Q: What are the two sequences?

A: The target is a YdhG-like domain-containing protein from Mycoplasmatota, possibly just one domain of it: MNDVDLFLTELTPEAAARLSAILAHMRANHPELRDGLYYGMPAWRIGKYDFIAFSFHAAHYTLHTLDFDFLETIRARHPKAKFGKGSYRIKYQDEPASAELPMILDDLVRRMPLR

The starting binder is a nanobody: QVQLVETGGGLVQPGGSLKLSCAASGSTSSISGVGWYRQAPGKQRELVATMNSRGISSSEDSVKGRFTISRDNAKNTVYLQMNSLKPEDTAVYYCNALSILGDFKMYWGQGTQVTVSS

The two are predicted to dock like this:
Amino acid sequence: MNDVDLFLTELTPEAAARLSAILAHMRANHPELRDGLYYGMPAWRIGKYDFIAFSFHAAHYTLHTLDFDFLETIRARHPKAKFGKGSYRIKYQDEPASAELPMILDDLVRRMPLR
Amino acid sequence: QVQLVETGGGLVQPGGSLKLSCAASGSTSSISGVGWYRQAPGKQRELVATMNSRGISSSEDSVKGRFTISRDNAKNTVYLQMNSLKPEDTAVYYCNALSILGDFKMYWGQGTQVTVSS
Repeated sequence: MNDVDLFLTELTPEAAARLSAILAHMRANHPELRDGLYYGMPAWRIGKYDFIAFSFHAAHYTLHTLDFDFLETIRARHPKAKFGKGSYRIKYQDEPASAELPMILDDLVRRMPLR
Repeated sequence: QVQLVETGGGLVQPGGSLKLSCAASGSTSSISGVGWYRQAPGKQRELVATMNSRGISSSEDSVKGRFTISRDNAKNTVYLQMNSLKPEDTAVYYCNALSILGDFKMYWGQGTQVTVSS
């Protein structure tokens, strides 16, 4: 049981369901990337300075990345969602946004050599 | 605008201990997490340990159980307690701070040398 597996046991059921799905996807599709806790967040390092990380809050969870240009493409598809420069907030009740996340993660990993 | 300064490095015998300090100044309220990295001669910089503002910490397997990250918020200072030191721990140790709110940015100190040798 690694640090992220322990982190998972302390989440609310909604947050745990989302992190469990993210972990399953990343472990199955990107096994070369080791999940860990970086700065207290479940994360995958995807380059020298880049990583994909998630933080979990009461009503939403947040994707964090340094691929700012990629986040702008997501903003165009989700004009009502909240974005920071390197963050994308996904409400737990927004099931279509959560269902899109595996493809977003795959695209972020694929873009790593271009960064 | 965050500045980080590491102190506490030095020469120590195998099995010994050191406590590194990292003083943060500037816009420190924007920091969401802190970390320690190290770089041995001829090697890439590697992560050692991280901690967020709520005290959730993690360390790499090679140092787990021997190194502990901690902090003193009143002093804006981050620590790395290093116990049971080995020659392979010899490196320059760097303090790091992460801001993810608004401005996804990493800040680095200039490093402090730790040498573990007989």

Q: Where do they meet?

A: The site centres on a target loop carrying Y39 and G40. Binder Y37, T50 and N96 hydrogen-bond to target Y39, while binder L98 and M106 rest against it. In CDR3, I100 and F104 cover target M41, F51, H64 and L66. CDR2 lies along target F7, L37 and G40, and framework residues D61 and K64 form salt bridges with target R34 and D3. Numbering is sequential along each chain, not an antibody scheme.

All structures and binding changes here are computational predictions, not measurements. Each trial changes the binder and is compared with the reference, the best design so far.

Q: What does V34A/I56V/L98N/D103R do?

A: Binder L98 rests on target Y39 and I56 on F7 and G40, while V34 and D103 graze target Y39 and K85. The set is predicted to impair binding severely, and no reliable pose emerges. Trimming hydrophobic side chains and putting a positive charge near K85 could both hurt, but their effects cannot be separated.

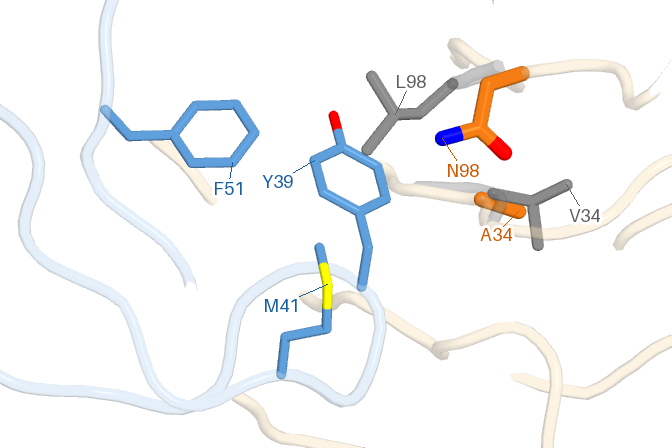
L98N and V34A are overlaid on the reference pose near target Y39, M41 and F51, with old side chains gray, new ones orange and target residues blue. Only one of the repeated predictions is pictured each time, with dashes for its possible hydrogen bonds; the text counts only contacts that most of the models share.

Q: And G35K/T50H/S58N/L98F?

A: Binder T50 hydrogen-bonds to the backbone of target Y39 and lies against that residue, as does L98. G35 skims it, and S58 meets target L37. The predicted effect is strongly negative, leaving the binder's placement uncertain. All four replacements are larger, so crowding is plausible.

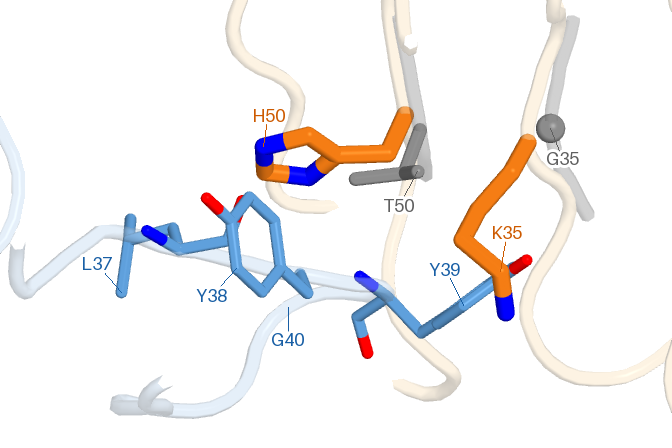
T50H and G35K are overlaid on the reference pose beside target L37, Y38, Y39 and G40.

Q: What about G33K alone?

A: This CDR1 glycine only brushes target Y39. Lysine underperforms badly in silico, with no trustworthy docking arrangement. There may be little room for a long side chain, or the loop may need glycine's backbone freedom.

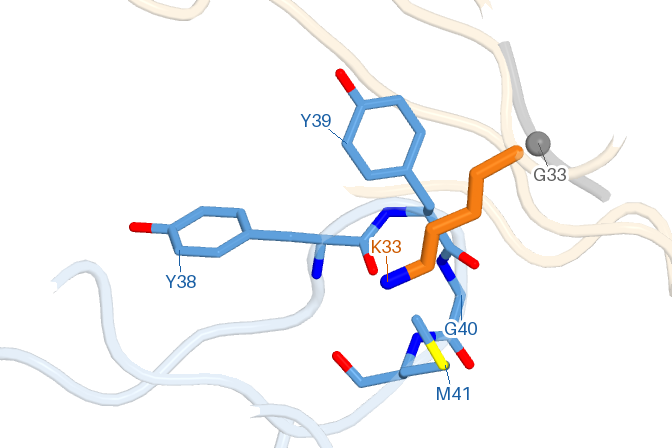
G33K is overlaid on the reference pose near target Y39, G40 and M41.

Q: How does L98Y fare?

A: It replaces the binder leucine that lies against target Y39, and is predicted to impair binding greatly. The complex has no dependable pose. Aromatic rings can stack, but this space may suit a compact aliphatic group better.

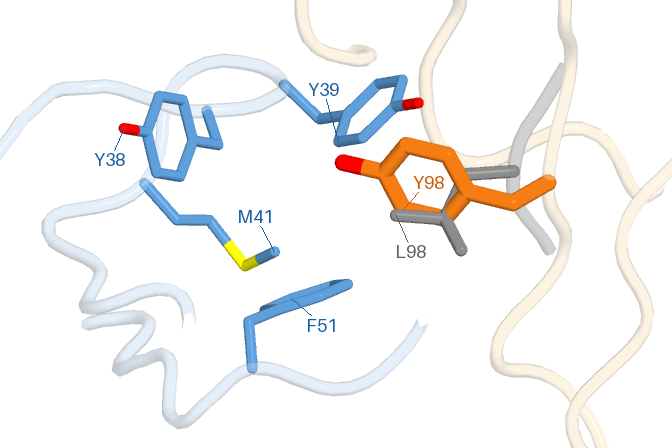
L98Y is overlaid on the reference pose among target Y38, Y39, M41 and F51.

Q: And L98R?

A: The same contact between leucine and target Y39 is at stake. The predicted effect is large and negative, again without a settled pose. Since both a neutral ring and a flexible cation do poorly, leucine's size and shape probably matter.

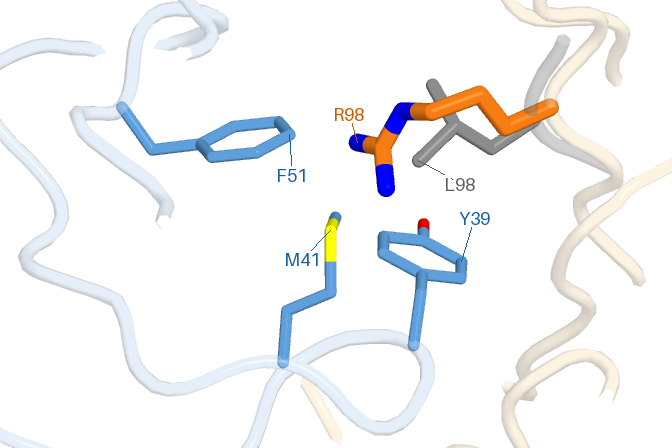
L98R is overlaid on the reference pose near target Y39, M41 and F51.

Q: What happens with M106E?

A: Binder M106, in CDR3, leans on target Y39. Glutamate is predicted to improve binding greatly, and this variant becomes the reference.

E106 forms a salt bridge with target K48, and both hydrogen-bonds to and rests against target Y49. Binder Y37 and W108 also engage K48, although binder N96 loses its packing on Y39 and F104 leaves target F51. The likely explanation is that a carboxylate complements the lysine's charge and the tyrosine's hydrogen-bond donor, which methionine serves poorly.

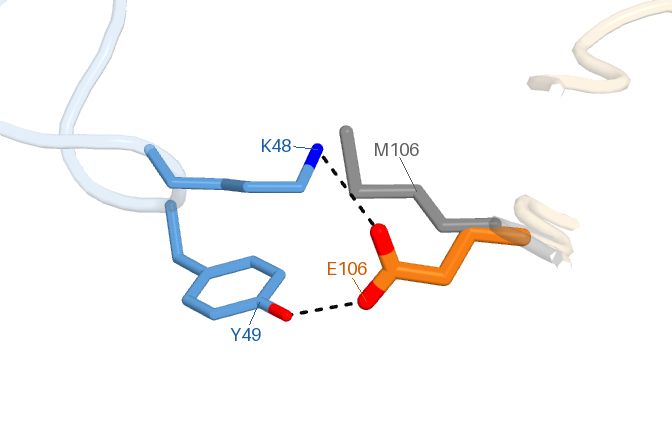
M106E is shown beside target K48 and Y49, with the old binder laid onto the new pose.

Q: What does V34M/T50I/I56V/N96F do?

A: Binder T50 and N96 both hydrogen-bond to target Y39, V34 grazes it, and I56 covers target F7 and G40. The variant falls far below the reference in silico and cannot be placed with confidence. Isoleucine and phenylalanine lack side-chain hydrogen-bonding groups, which may contribute, though neither is isolated.

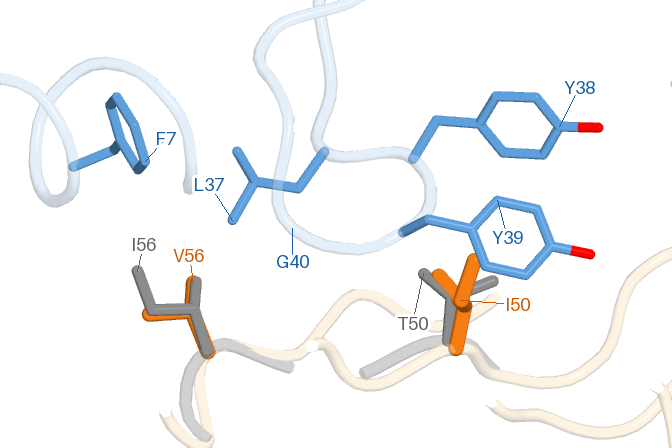
T50I and I56V are overlaid on the reference pose near target F7, L37, Y39 and G40.

Q: How about R54K?

A: Binder R54, in CDR2, makes only glancing contact with target F56. Lysine outperforms it in silico and is carried forward. K54 keeps the positive charge and the same marginal contact, so the contacts do not explain the gain.

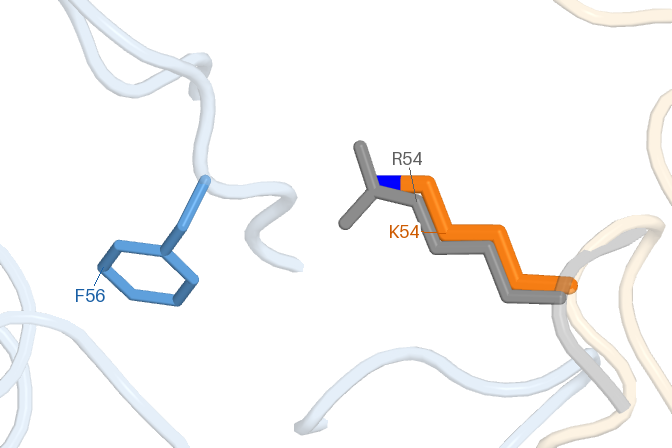
R54K is shown near target F56.

Q: And G35F/M51L/S58K/L98I?

A: In the reference, binder S58 sits against target L37 and hydrogen-bonds to its backbone. L98 lies on target Y39, which G35 and M51 skim. A steep loss of binding is predicted, with no reliable pose. Added bulk at 35 or the missing serine hydroxyl could be responsible, as could the other changes.

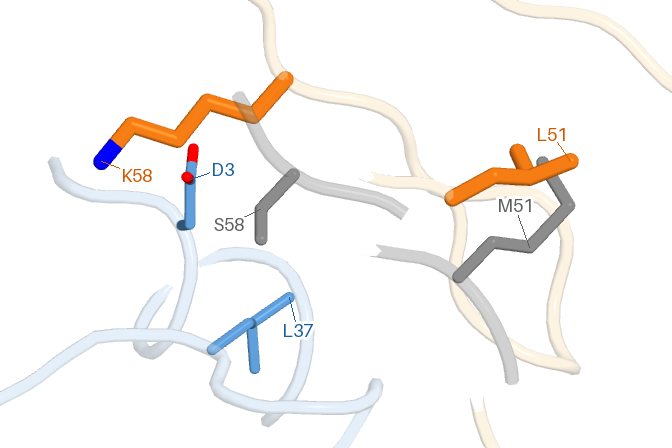
S58K and M51L are shown with target D3 and L37.

Q: What does S53N do?

A: Binder S53 has no lasting contact with the target. The predicted effect is about neutral, so the reference keeps serine. Asparagine finds no steady partner either, consistent with a position outside the interface.

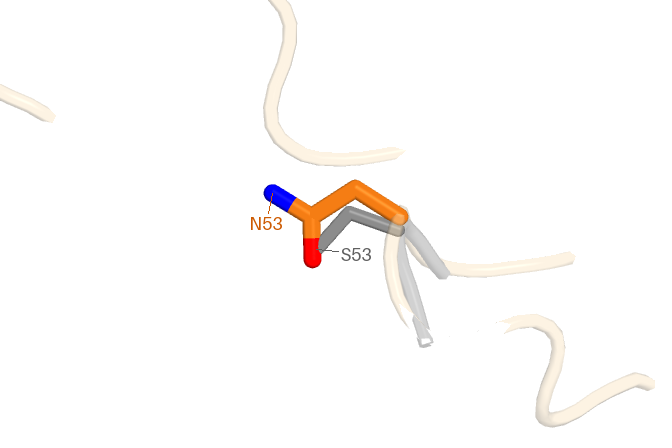
S53N is shown with no target residue close enough to draw.

Q: What about G33D/V34A/T50F/E106F?

A: Binder G33 and V34 brush target Y39, T50 bonds to its backbone, and E106 holds target K48 and Y49. This combination is predicted to impair binding heavily and yields no credible pose. The phenylalanines remove two polar anchors, a plausible cause, though position 33 has also proved sensitive on its own.

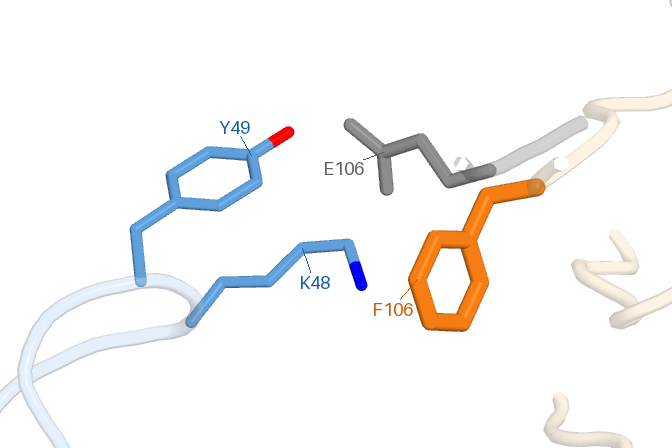
E106F is overlaid on the reference pose beside target K48 and Y49.

Q: And V34T/M51A/S58G/F104L?

A: Binder F104 rests on target Y49 and L66, S58 bonds to the backbone of target L37, and V34 and M51 graze target Y39. The variant underperforms by a wide margin in silico.

L104 keeps L66 but loses Y49, and G58 only skims target D3 and L37. T34 and A51 remain marginal, while binder N52 loses a hydrogen bond to the backbone of target G40. The smaller side chains seem to loosen both CDR2 and CDR3, with no single change identifiable as the cause.

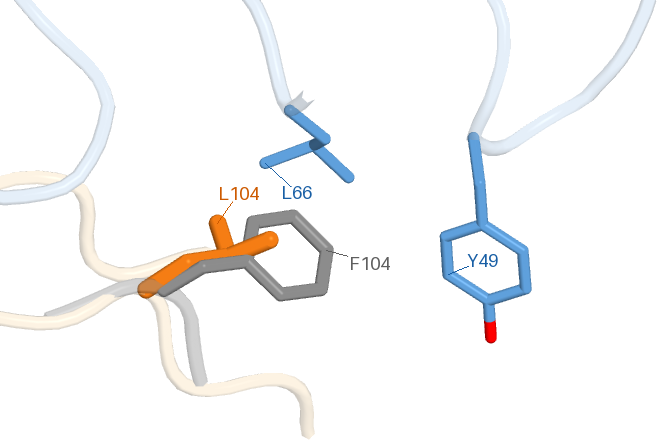
F104L is shown with target Y49 and L66.

Q: How does T50E/S58T/N96M/D103E fare?

A: Binder T50 and N96 hydrogen-bond to target Y39 and S58 to target L37, while D103 now lies against target K85. The predicted effect is sharply negative, and the pose is unresolved. Two swaps are conservative, but T50E and N96M alter both reach and chemistry around Y39 and may disrupt its hydrogen bonds.

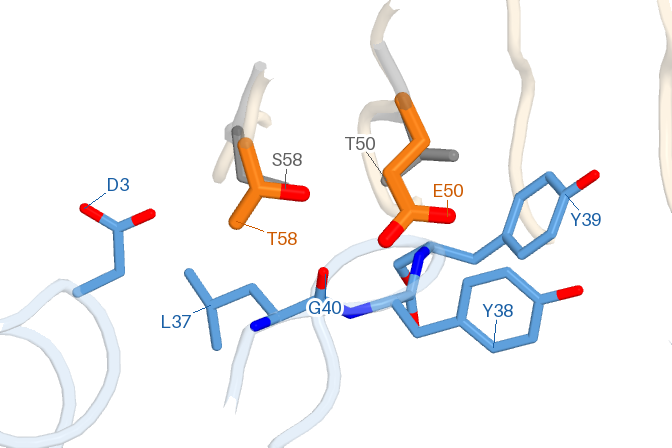
T50E and S58T are overlaid on the reference pose near target D3, L37, Y38 and Y39.

Q: What about S58T/L98I/I100R/E106Y?

A: Binder S58 contacts target L37, L98 meets Y39, I100 covers M41 and H64, and E106 pairs with K48 and Y49. These changes are predicted to impair binding markedly, and no convincing pose results. Losing the salt bridge and placing arginine on a largely hydrophobic patch are both possible reasons.

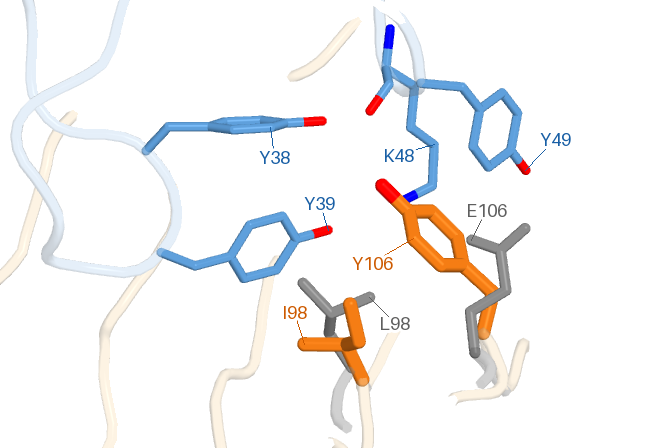
E106Y and L98I are overlaid on the reference pose near target Y39, K48 and Y49.

Q: And K105V?

A: Binder K105 lies in CDR3 but has no persistent target partner. Predicted binding is essentially unchanged, and the reference stays. Valine makes no steady contact either, so this side chain probably points away from the site.

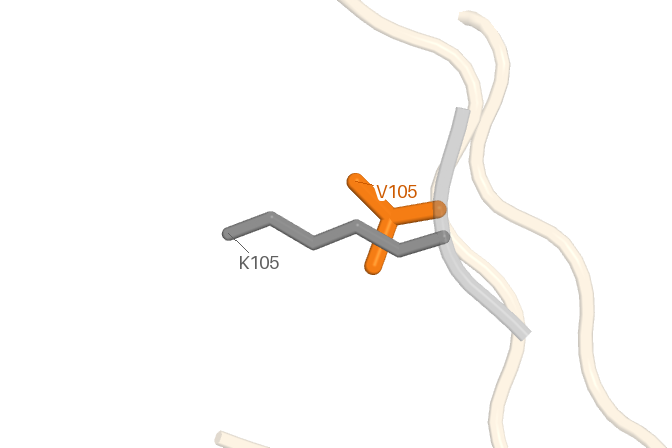
K105V is shown with no target residue within drawing range.

Q: What does G33M do?

A: Binder G33 lightly touches target Y39. Methionine underperforms substantially in silico. Yet it packs against target Y39 and M41, and binder Y37 gains a hydrogen bond to target Y38, so the contacts do not account for the loss. Together with G33K, this suggests that the loop needs glycine or little bulk, regardless of charge.

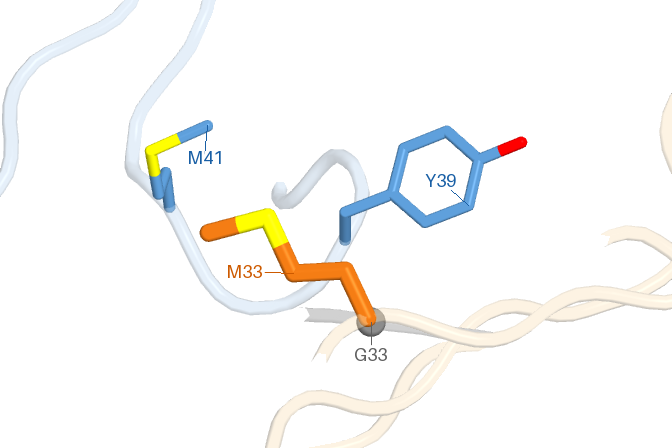
G33M is shown with target Y39 and M41.

Q: How about S32D/S53N/I100L/K105V?

A: Of these binder residues, only I100 has steady partners, target M41 and H64. The predicted effect is positive, and all four changes enter the reference.

L100 contacts target Y39, M41 and F51, giving up H64. Binder Y37 gains a hydrogen bond to target Y38, and binder L47 now reaches target R45. The other three new residues stay clear of the target, and S53N and K105V were neutral alone. Leucine's different branching may fit the hydrophobic patch better, but its effect cannot be separated from S32D or the combination.

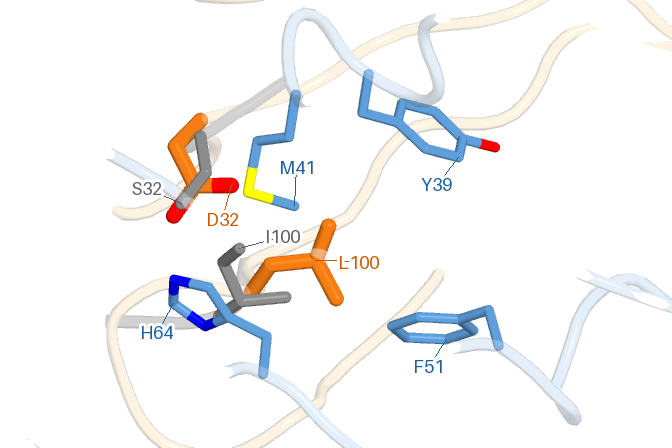
I100L and S32D are shown with target Y39, M41, F51 and H64.

Q: And D32S/K54R/L100I/E106M?

A: These restore four starting residues. Binder D32 and K54 have no steady partners here, L100 covers target Y39, M41 and F51, and E106 engages target K48 and Y49. The reversal is predicted to impair binding greatly.

I100 returns to target M41 and H64, and M106 to Y39. Binder N96 and F104 regain packing on Y39 and F51, but binder Y37 and N96 lose hydrogen bonds to K48, and F104 leaves Y49. This mirrors M106E and supports the importance of the K48 network, although the other reversions may contribute.

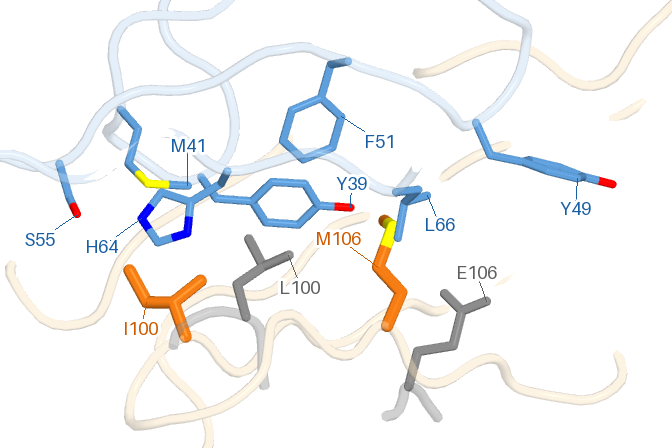
L100I and E106M are shown with target Y39, M41, Y49, F51 and H64.

Q: Which design comes out best?

A: The one carrying S32D/S53N/R54K/I100L/K105V/M106E, which far outperforms the start in silico and has a confidently predicted interface: QVQLVETGGGLVQPGGSLKLSCAASGSTSSIDGVGWYRQAPGKQRELVATMNNKGISSSEDSVKGRFTISRDNAKNTVYLQMNSLKPEDTAVYYCNALSLLGDFVEYWGQGTQVTVSS

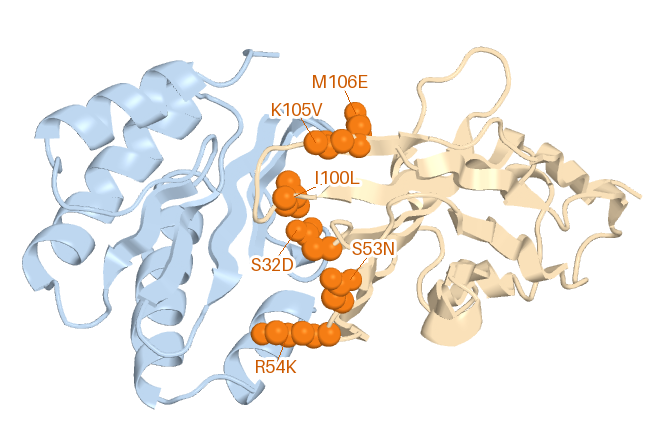
The final complex shows the target in pale blue and the binder in pale orange, with side chains that differ from the start as orange spheres.

Q: What does this target want from a binder?

A: Most clearly, the predictions favor glutamate at binder 106, facing target K48 and Y49, with binder Y37, N96 and W108 also engaging that lysine. Around target Y39, they favor hydrogen bonds from binder Y37, T50 and N96, leucine at 98, and glycine at 33.

The best model also puts hydrophobic binder residues on nonpolar surfaces: L100 on target M41 and F51, F104 on Y49 and L66, and I56 on F7. Binder S58 bonds to the backbone of target L37. Evidence for these, and for T50 and N96, comes from contacts and combined changes. Binder E60, D61 and K64 form salt bridges with target R45, R34 and D3, but are never varied.

Lysine is preferred to arginine at binder 54 for unclear reasons, while 53 and 105 tolerate the swaps tried. The predictions argue against long side chains at 33, tyrosine or arginine at 98, and giving up the acid at 106.